# Minibinder variants against U21-hexatoxin-Hi1a

The target is U21-hexatoxin-Hi1a from Hadronyche infensa.

Target sequence: NRWNLGYGIPHKQVKLPNGQLCKEPGDSCSKRDECCKADDQKTYSSGCAQTWSAMEGGFVRECYICAVESSMC

Starting binder sequence: GNHRNFRLRLFLLFLREIFEEGEEIIGENEEDRRKFERFRRTFEILEERIRESEEEEPDEEEERKLEVMSEMMNDFPELKERYEEFLRQF

Computed backbone of the complex, before any changes:
Amino acid sequence: NRWNLGYGIPHKQVKLPNGQLCKEPGDSCSKRDECCKADDQKTYSSGCAQTWSAMEGGFVRECYICAVESSMC
Amino acid sequence: GNHRNFRLRLFLLFLREIFEEGEEIIGENEEDRRKFERFRRTFEILEERIRESEEEEPDEEEERKLEVMSEMMNDFPELKERYEEFLRQF
């Protein structure tokens, strides 16, 4: 994916309060707090965002990490 | 920043380009032309609401209109391929 859903941005999989590991960029999600955060949270924003998927033929929500200053973020 | 989910923003930009290109995409079938025109009207309302909104996430009314846009994308198979091509530019 050309937008680089945060795949190359440093982050750690941490255990969430529910005992599961946080979700990687590109993983399905319902809420932002399910998604892994970047190591540098000042430079990079993370969240769970809706996108239209041609493969699914509909909207999906996926985790992302992107640079705060990027026009794509 | 992040005023309207950057991924949703790209989808809306794609839709705007499609509706600006107009009827060339849908061909000569009258039923398809009528569907496309209804989709256009729905998109115009959606775009206006998004322009007026300060929320990061779509509200329920916007979600319903986005679903109508999703139906359009599925009703016209060429649009899916064009969307994937559009995304490669970014």

All structures and binding outcomes here are computed predictions, not measurements.

## The binder's ends and first helix

The first variant carries N2P, in the binder's opening loop, where Asn2 has no consistent target contact. The predicted effect is slightly positive, and the variant becomes the running best. Pro2 finds no stable partner either, and binder Phe90 leaves target Trp3, so the contacts do not explain the gain.

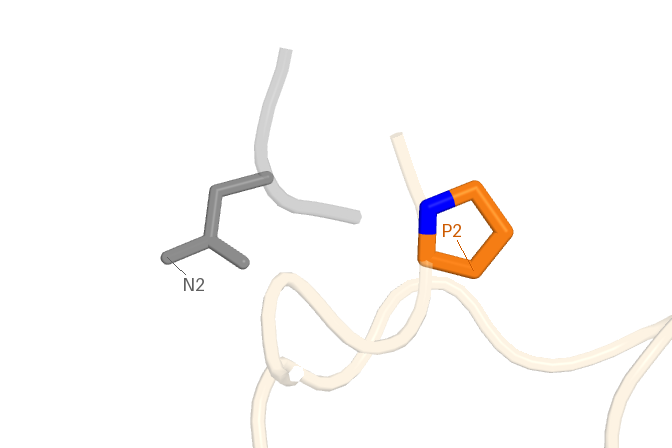
N2P, with the old binder overlaid on the new pose and no target residue near enough to draw; close-ups show old side chains in gray, new ones in orange and target residues in blue. Throughout, dashed lines are the polar contacts of just the one model drawn; some don't hold up in repeat predictions, and the text doesn't count them.

At the binder's other end, F90N replaces a ring that rests against target Met72. Predicted binding is about the same, and the running best stays. Asn90 only grazes target Asn4, which suggests that the ring's contact is dispensable.

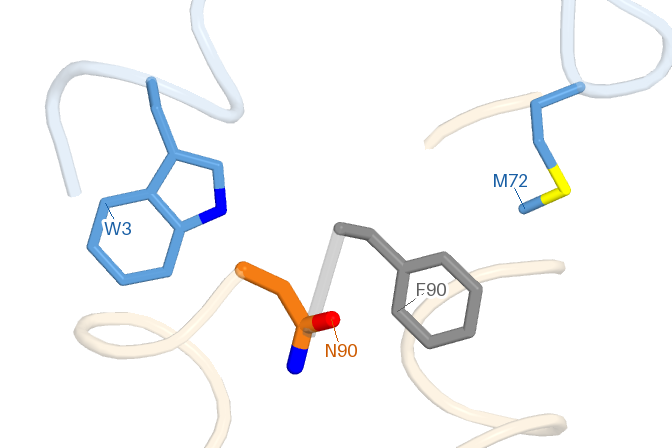
F90N with target Trp3 and Met72.

The next variant combines R7F and L10F in helix 1 with K80R in helix 4. Binder Arg7 touches target Leu5, Ala49 and Thr51, Leu10 touches target Met72, and Lys80 meets target Trp52 and Ala54. The combination is inferior by the score and is dropped. Phe7 adds target Gln50 and Tyr64, Phe10 adds target Trp3, and Arg80 keeps only Trp52. Broader contact need not mean better fit, though no single replacement can be blamed here.

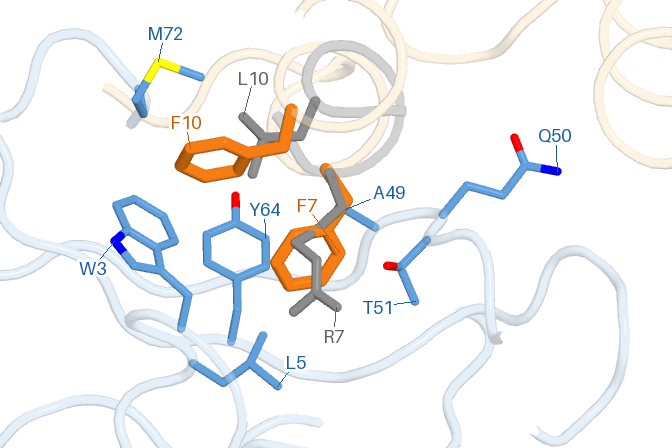
R7F and L10F with target Trp3, Leu5, Ala49, Gln50, Thr51, Tyr64 and Met72.

## Around target Trp52 and Phe59

Y83W changes a helix 4 tyrosine that lies against target Trp52. It is predicted to boost binding slightly and joins the running best. Binder Trp83 keeps the packing and adds a hydrogen bond to the Trp52 backbone, while binder Arg9 gains one to the backbone of target Ser71. The indole probably suits this site by offering both a broad face and an NH donor.

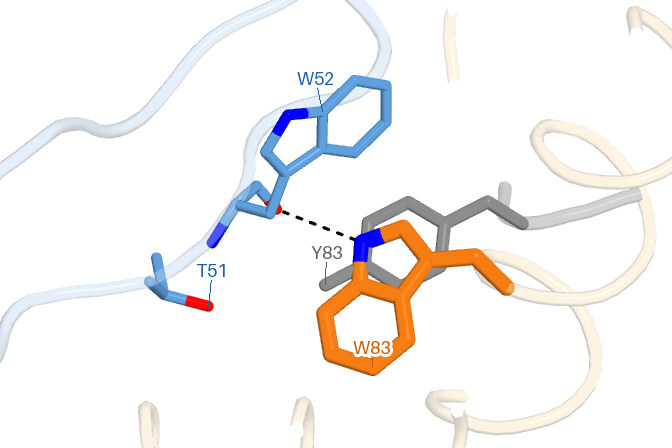
Y83W with target Thr51 and Trp52.

In helix 3, S70M replaces a serine that hydrogen-bonds to target Trp52 and sits against both that ring and target Phe59. The variant is expected to reduce affinity sharply and is discarded. No reliable bound arrangement emerges. Methionine lacks the hydroxyl and may be too long for the space beside the two rings.

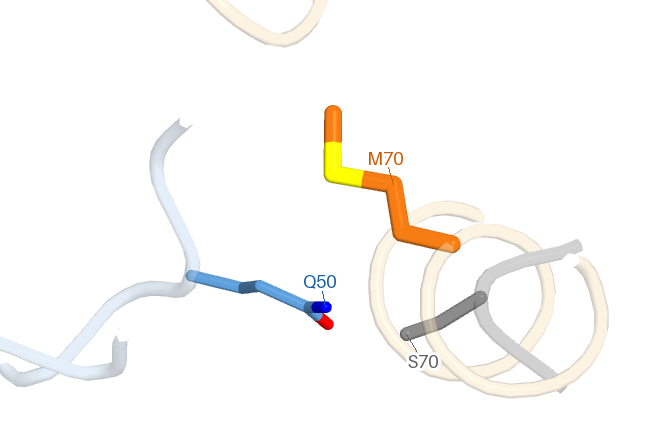
S70M with target Gln50, the old binder overlaid on the new pose.

A turn earlier in that helix, L66W enlarges a leucine touching target Phe59. The predicted effect is neutral, so Leu66 stays. Tryptophan meets the same ring, but the binder shifts: its His3 reaches target Ser71 and Met72, while its Arg9 loses the bond to Ser71. The extra bulk seems to trade some contacts for others.

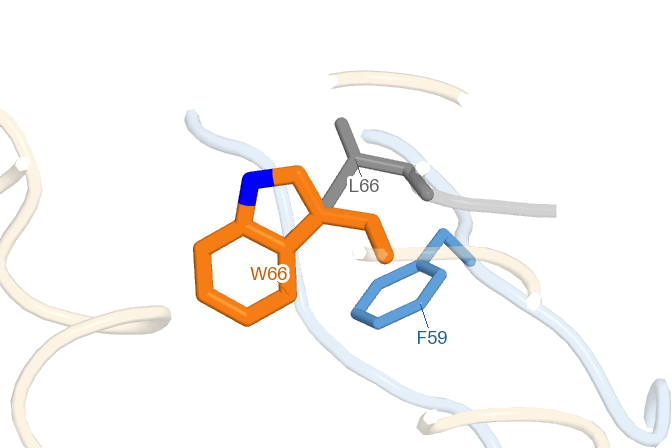
L66W with target Phe59.

## Helix 1 and the target strands

R7K alters a binder arginine that now contacts target Ala49 and Thr51. The variant is level with the running best by the score and is not kept. Lys7 retains both partners, adds target Trp3 and Tyr64, and forms a salt bridge with target Glu62. The cost of drawing charged groups out of water may offset that pairing.

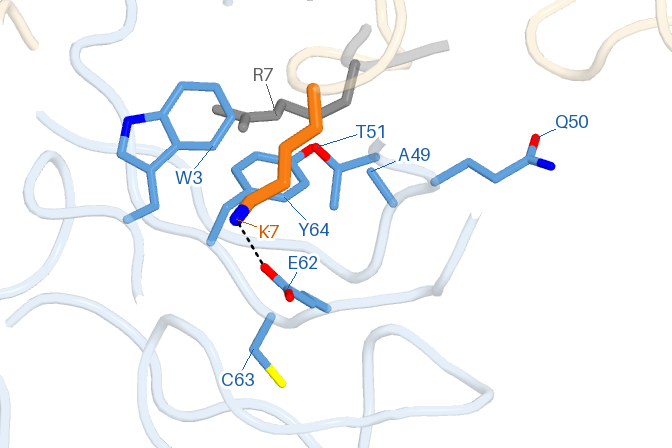
R7K with target residues including Trp3, Ala49, Thr51, Glu62 and Tyr64.

R9F, G27V and K65M come together. Binder Arg9 hydrogen-bonds to the backbone of target Ser71, whereas Gly27 in a binder loop and Lys65 in helix 3 have no lasting target contact. The predicted effect is strongly negative, and none is retained. The binder can no longer be placed with confidence. A ring at position 9 or a branched residue in place of a flexible glycine could be responsible, but the effects cannot be separated.

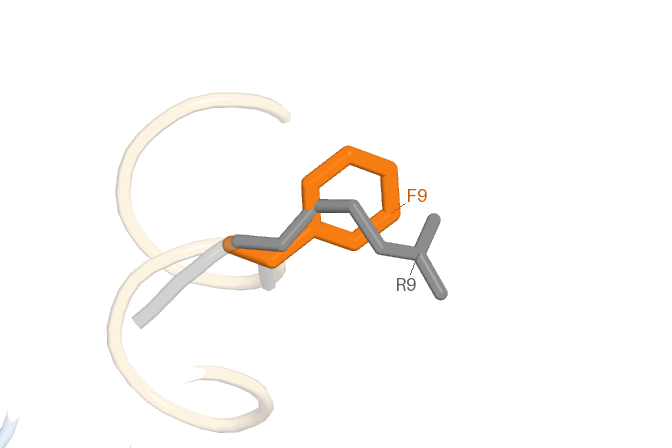
R9F, with the old binder overlaid on the new pose and no target residue close enough to show.

N5K replaces an opening-loop asparagine that touches target Ala49 and hydrogen-bonds to the backbone of target Gln50. Expected affinity hardly changes, and Asn5 remains. Lys5 has no regular partner, but binder His3 gains bonds to the backbone of target Ser70 and Cys73, which may compensate.

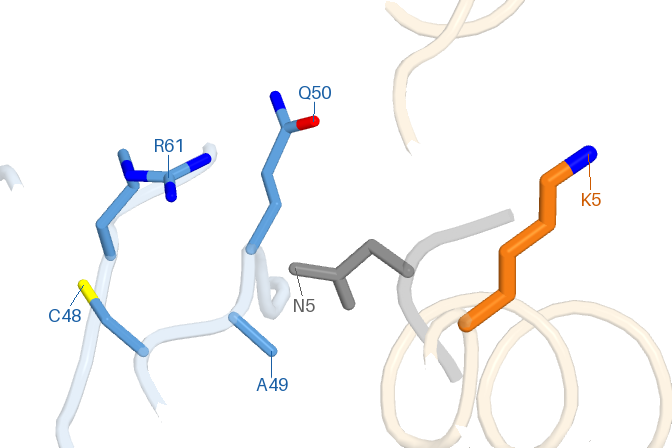
N5K with target Cys48, Ala49, Gln50 and Arg61.

Another variant joins N5H, R7L and W83H. Binder Asn5 contacts target Ala49 and Gln50, Arg7 contacts target Ala49 and Thr51, and Trp83 both packs against and bonds to target Trp52. The set is predicted to diminish binding slightly and is dropped. His5 only brushes the target, Leu7 adds target Tyr64, and His83 keeps the packing without the bond. Binder Ser70 also loses its bond to Trp52, so a looser hold there is a plausible cause.

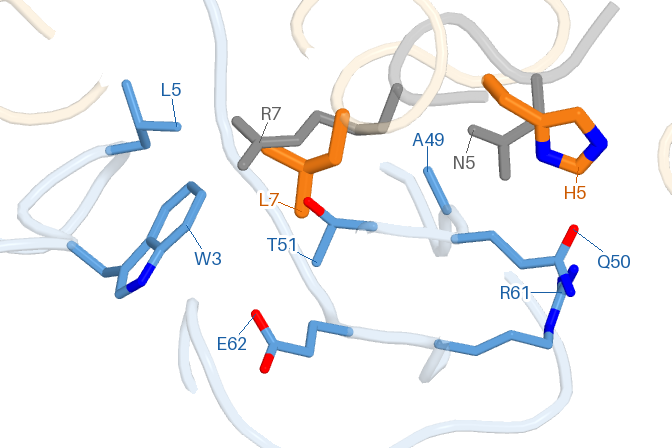
R7L and N5H with target residues including Ala49, Gln50, Thr51 and Arg61.

R7F now appears alone, replacing the arginine beside target Ala49 and Thr51. It is expected to reduce affinity, and Arg7 stays. Phe7 adds target Trp3, Gln50 and Tyr64, but the binder moves and its Arg9 loses the bond to target Ser71. A rigid ring may fit this site less easily than a flexible chain.

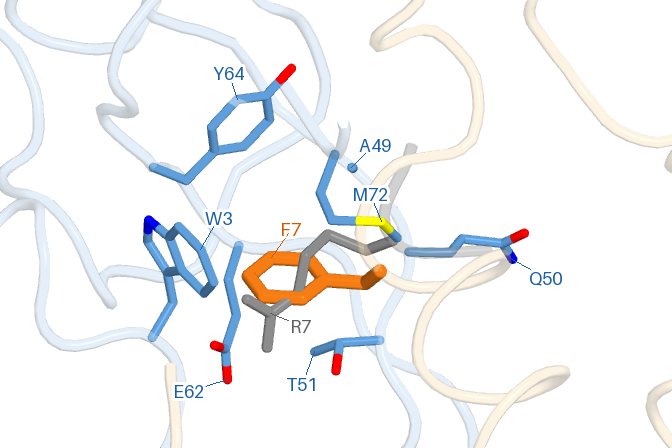
R7F with target residues including Trp3, Ala49, Gln50, Thr51 and Tyr64.

## Helices 1 and 4 and the target's N-terminal loop

F90N returns, this time on a binder carrying Trp83, with Phe90 still against target Met72. The variant is slightly superior by the score and becomes the running best. Asn90 lightly touches target Asn1, Arg2 and Asn4, and binder Phe6 gains target Cys66. A polar end may suit this polar loop, although the earlier neutral result suggests a small, context-dependent benefit.

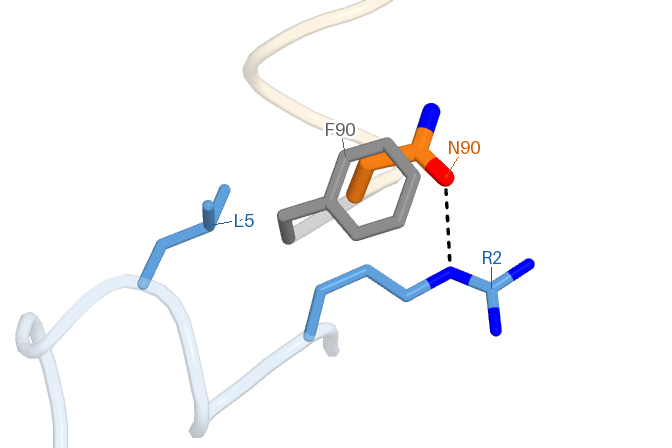
F90N with target Arg2 and Leu5, the old binder overlaid on the new pose.

P2W, E67M and E84F put larger or more hydrophobic residues in the opening loop, helix 3 and helix 4. Binder Pro2 grazes target Cys73, Glu67 grazes target Phe59, and Glu84 rests on target Ala54. Together they are predicted to diminish binding and are set aside. Trp2 finds no steady partner, Met67 settles against Phe59, and Phe84 meets target Asn1 instead. The binder shifts and loses contacts at its Asn5, Phe6 and Arg9, which may outweigh the new packing.

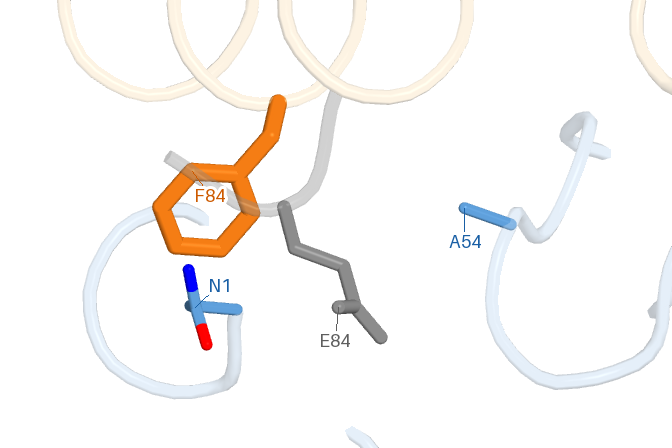
E84F with target Asn1 and Ala54.

Next come R7L, E63Q and Q89E. Binder Arg7 touches target Ala49 and Thr51 and now forms a salt bridge with target Glu62. Glu63 in helix 3 has no stable contact, and Gln89 in helix 4 skims target Asn1. The predicted effect is negligible, leaving the running best unchanged. Leu7 lies against target Leu5, Ala49, Thr51, Glu62 and Tyr64, while the other two remain peripheral. Nonpolar packing may roughly replace the salt bridge.

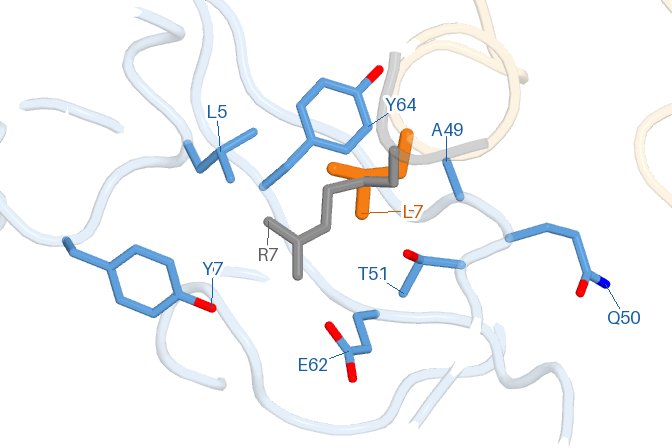
R7L with target residues including Leu5, Ala49, Thr51, Glu62 and Tyr64.

W83H, on its own, replaces the indole that lies against target Trp52 and bonds to its backbone. The variant is far inferior by the score and is discarded. His83 still touches Trp52 but loses the bond, and binder Ser70 leaves target Phe59. The smaller ring and missing bond probably both matter. The earlier combination containing W83H suffers much less, so the cost appears to depend on the surrounding sequence.

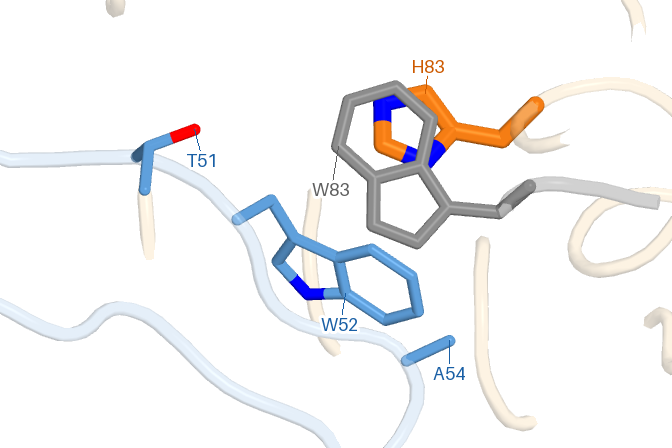
W83H with target Thr51, Trp52 and Ala54.

In helix 1, L10I changes the branching of a side chain that meets target Met72. Predicted binding holds steady, and the replacement is not adopted. Ile10 keeps Met72 and adds target Trp3, which binder Leu13 and Phe86 also reach. Losing the salt bridge between binder Glu57 and target Arg61 may cancel these gains.

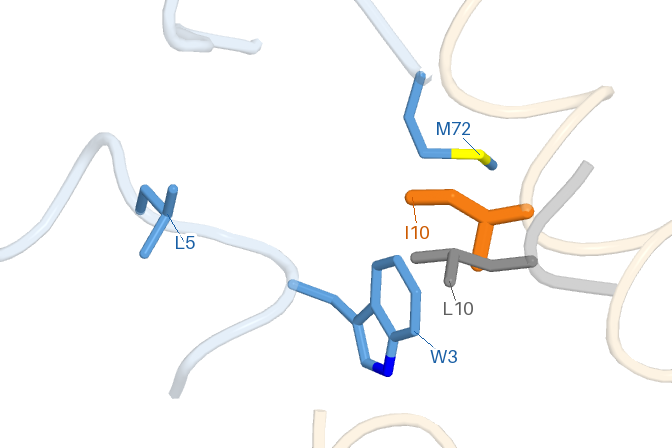
L10I with target Trp3, Leu5 and Met72.

R9W replaces the neighboring arginine, which at this stage leans on target Met72. It is predicted to diminish binding greatly, so Arg9 stays. Trp9 also touches Met72, and the contacts do not account for so large a drop. Both variants with a ring here fare badly, suggesting a preference for a flexible, charged side chain.

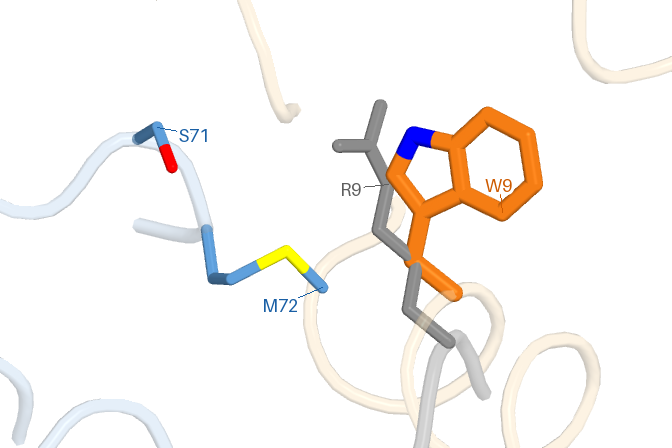
R9W with target Ser71 and Met72.

W83M puts a flexible chain in place of the binder ring that packs against and bonds to target Trp52. The predicted effect is strongly negative, and Trp83 is retained. No dependable complex is modelled. Methionine has neither a flat face nor a side-chain donor, so hydrophobicity alone seems insufficient here.

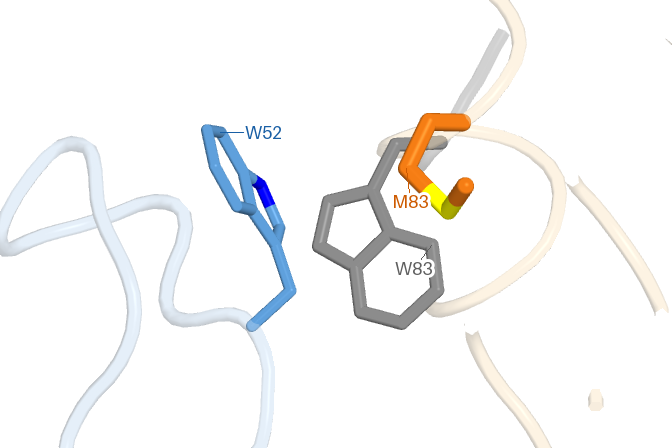
W83M with target Trp52, the old binder overlaid on the new pose.

R4P, R7L and L10I are applied together. Binder Arg4 in the opening loop has no consistent contact, Arg7 touches target Ala49 and Thr51 and pairs with target Glu62, and Leu10 meets target Met72. This variant is expected to enhance affinity and becomes the running best. Pro4 grazes Ala49, Leu7 covers target Ala49, Thr51 and Tyr64, and Ile10 turns to target Trp3, joined by binder Leu13 and Phe86. Proline may stiffen the loop while the aliphatic residues improve the fit, but none can be credited alone.

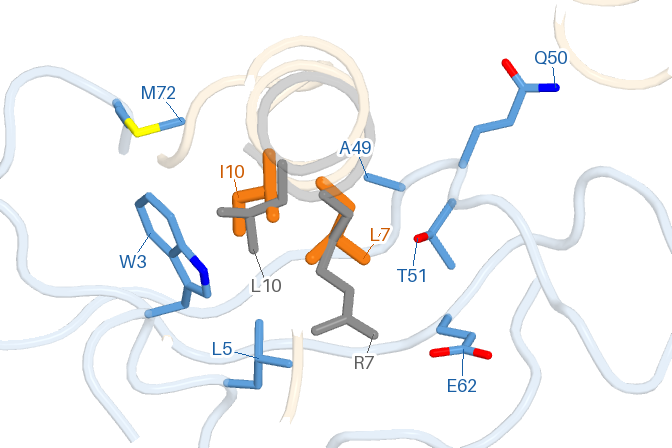
R7L and L10I with target residues including Trp3, Ala49, Thr51, Glu62 and Met72.

## The whole interface

The overall best design carries N2P, R4P, R7L, L10I, Y83W and F90N. It is far superior to the start by the score, and its interface is predicted with moderate confidence.

Final binder sequence: GPHPNFLLRIFLLFLREIFEEGEEIIGENEEDRRKFERFRRTFEILEERIRESEEEEPDEEEERKLEVMSEMMNDFPELKERWEEFLRQN

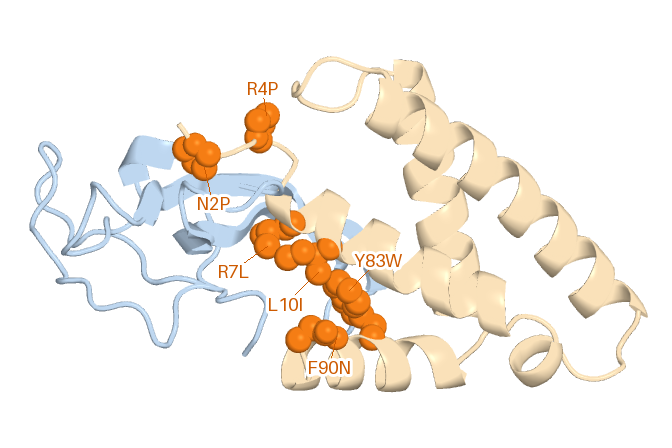
The final complex, with the target pale blue, the binder pale orange and side chains that differ from the start as orange spheres.

The predictions favor a binder that surrounds target Trp52 and Phe59. The clearest preferences are tryptophan at binder position 83, which combines packing with a bond to the target backbone, and small, polar serine at 70. Binder Phe11, Leu66, Met73 and Lys80 complete this patch.

A second patch sets binder Pro2, Phe6 and Leu7 against target Tyr64, and binder Ile10, Leu13 and Phe86 against target Trp3. Aliphatic residues at 7 and 10 are favored in combination with Pro4. The binder's end can be polar: in the final model its Asn90 makes backbone hydrogen bonds with target Arg2 and Trp3.

The predictions favor keeping arginine at binder position 9 and avoiding aromatic rings at 7 and 9, methionine at 70, and histidine or methionine at 83. Extra bulk or a new salt bridge does not by itself promise better predicted binding.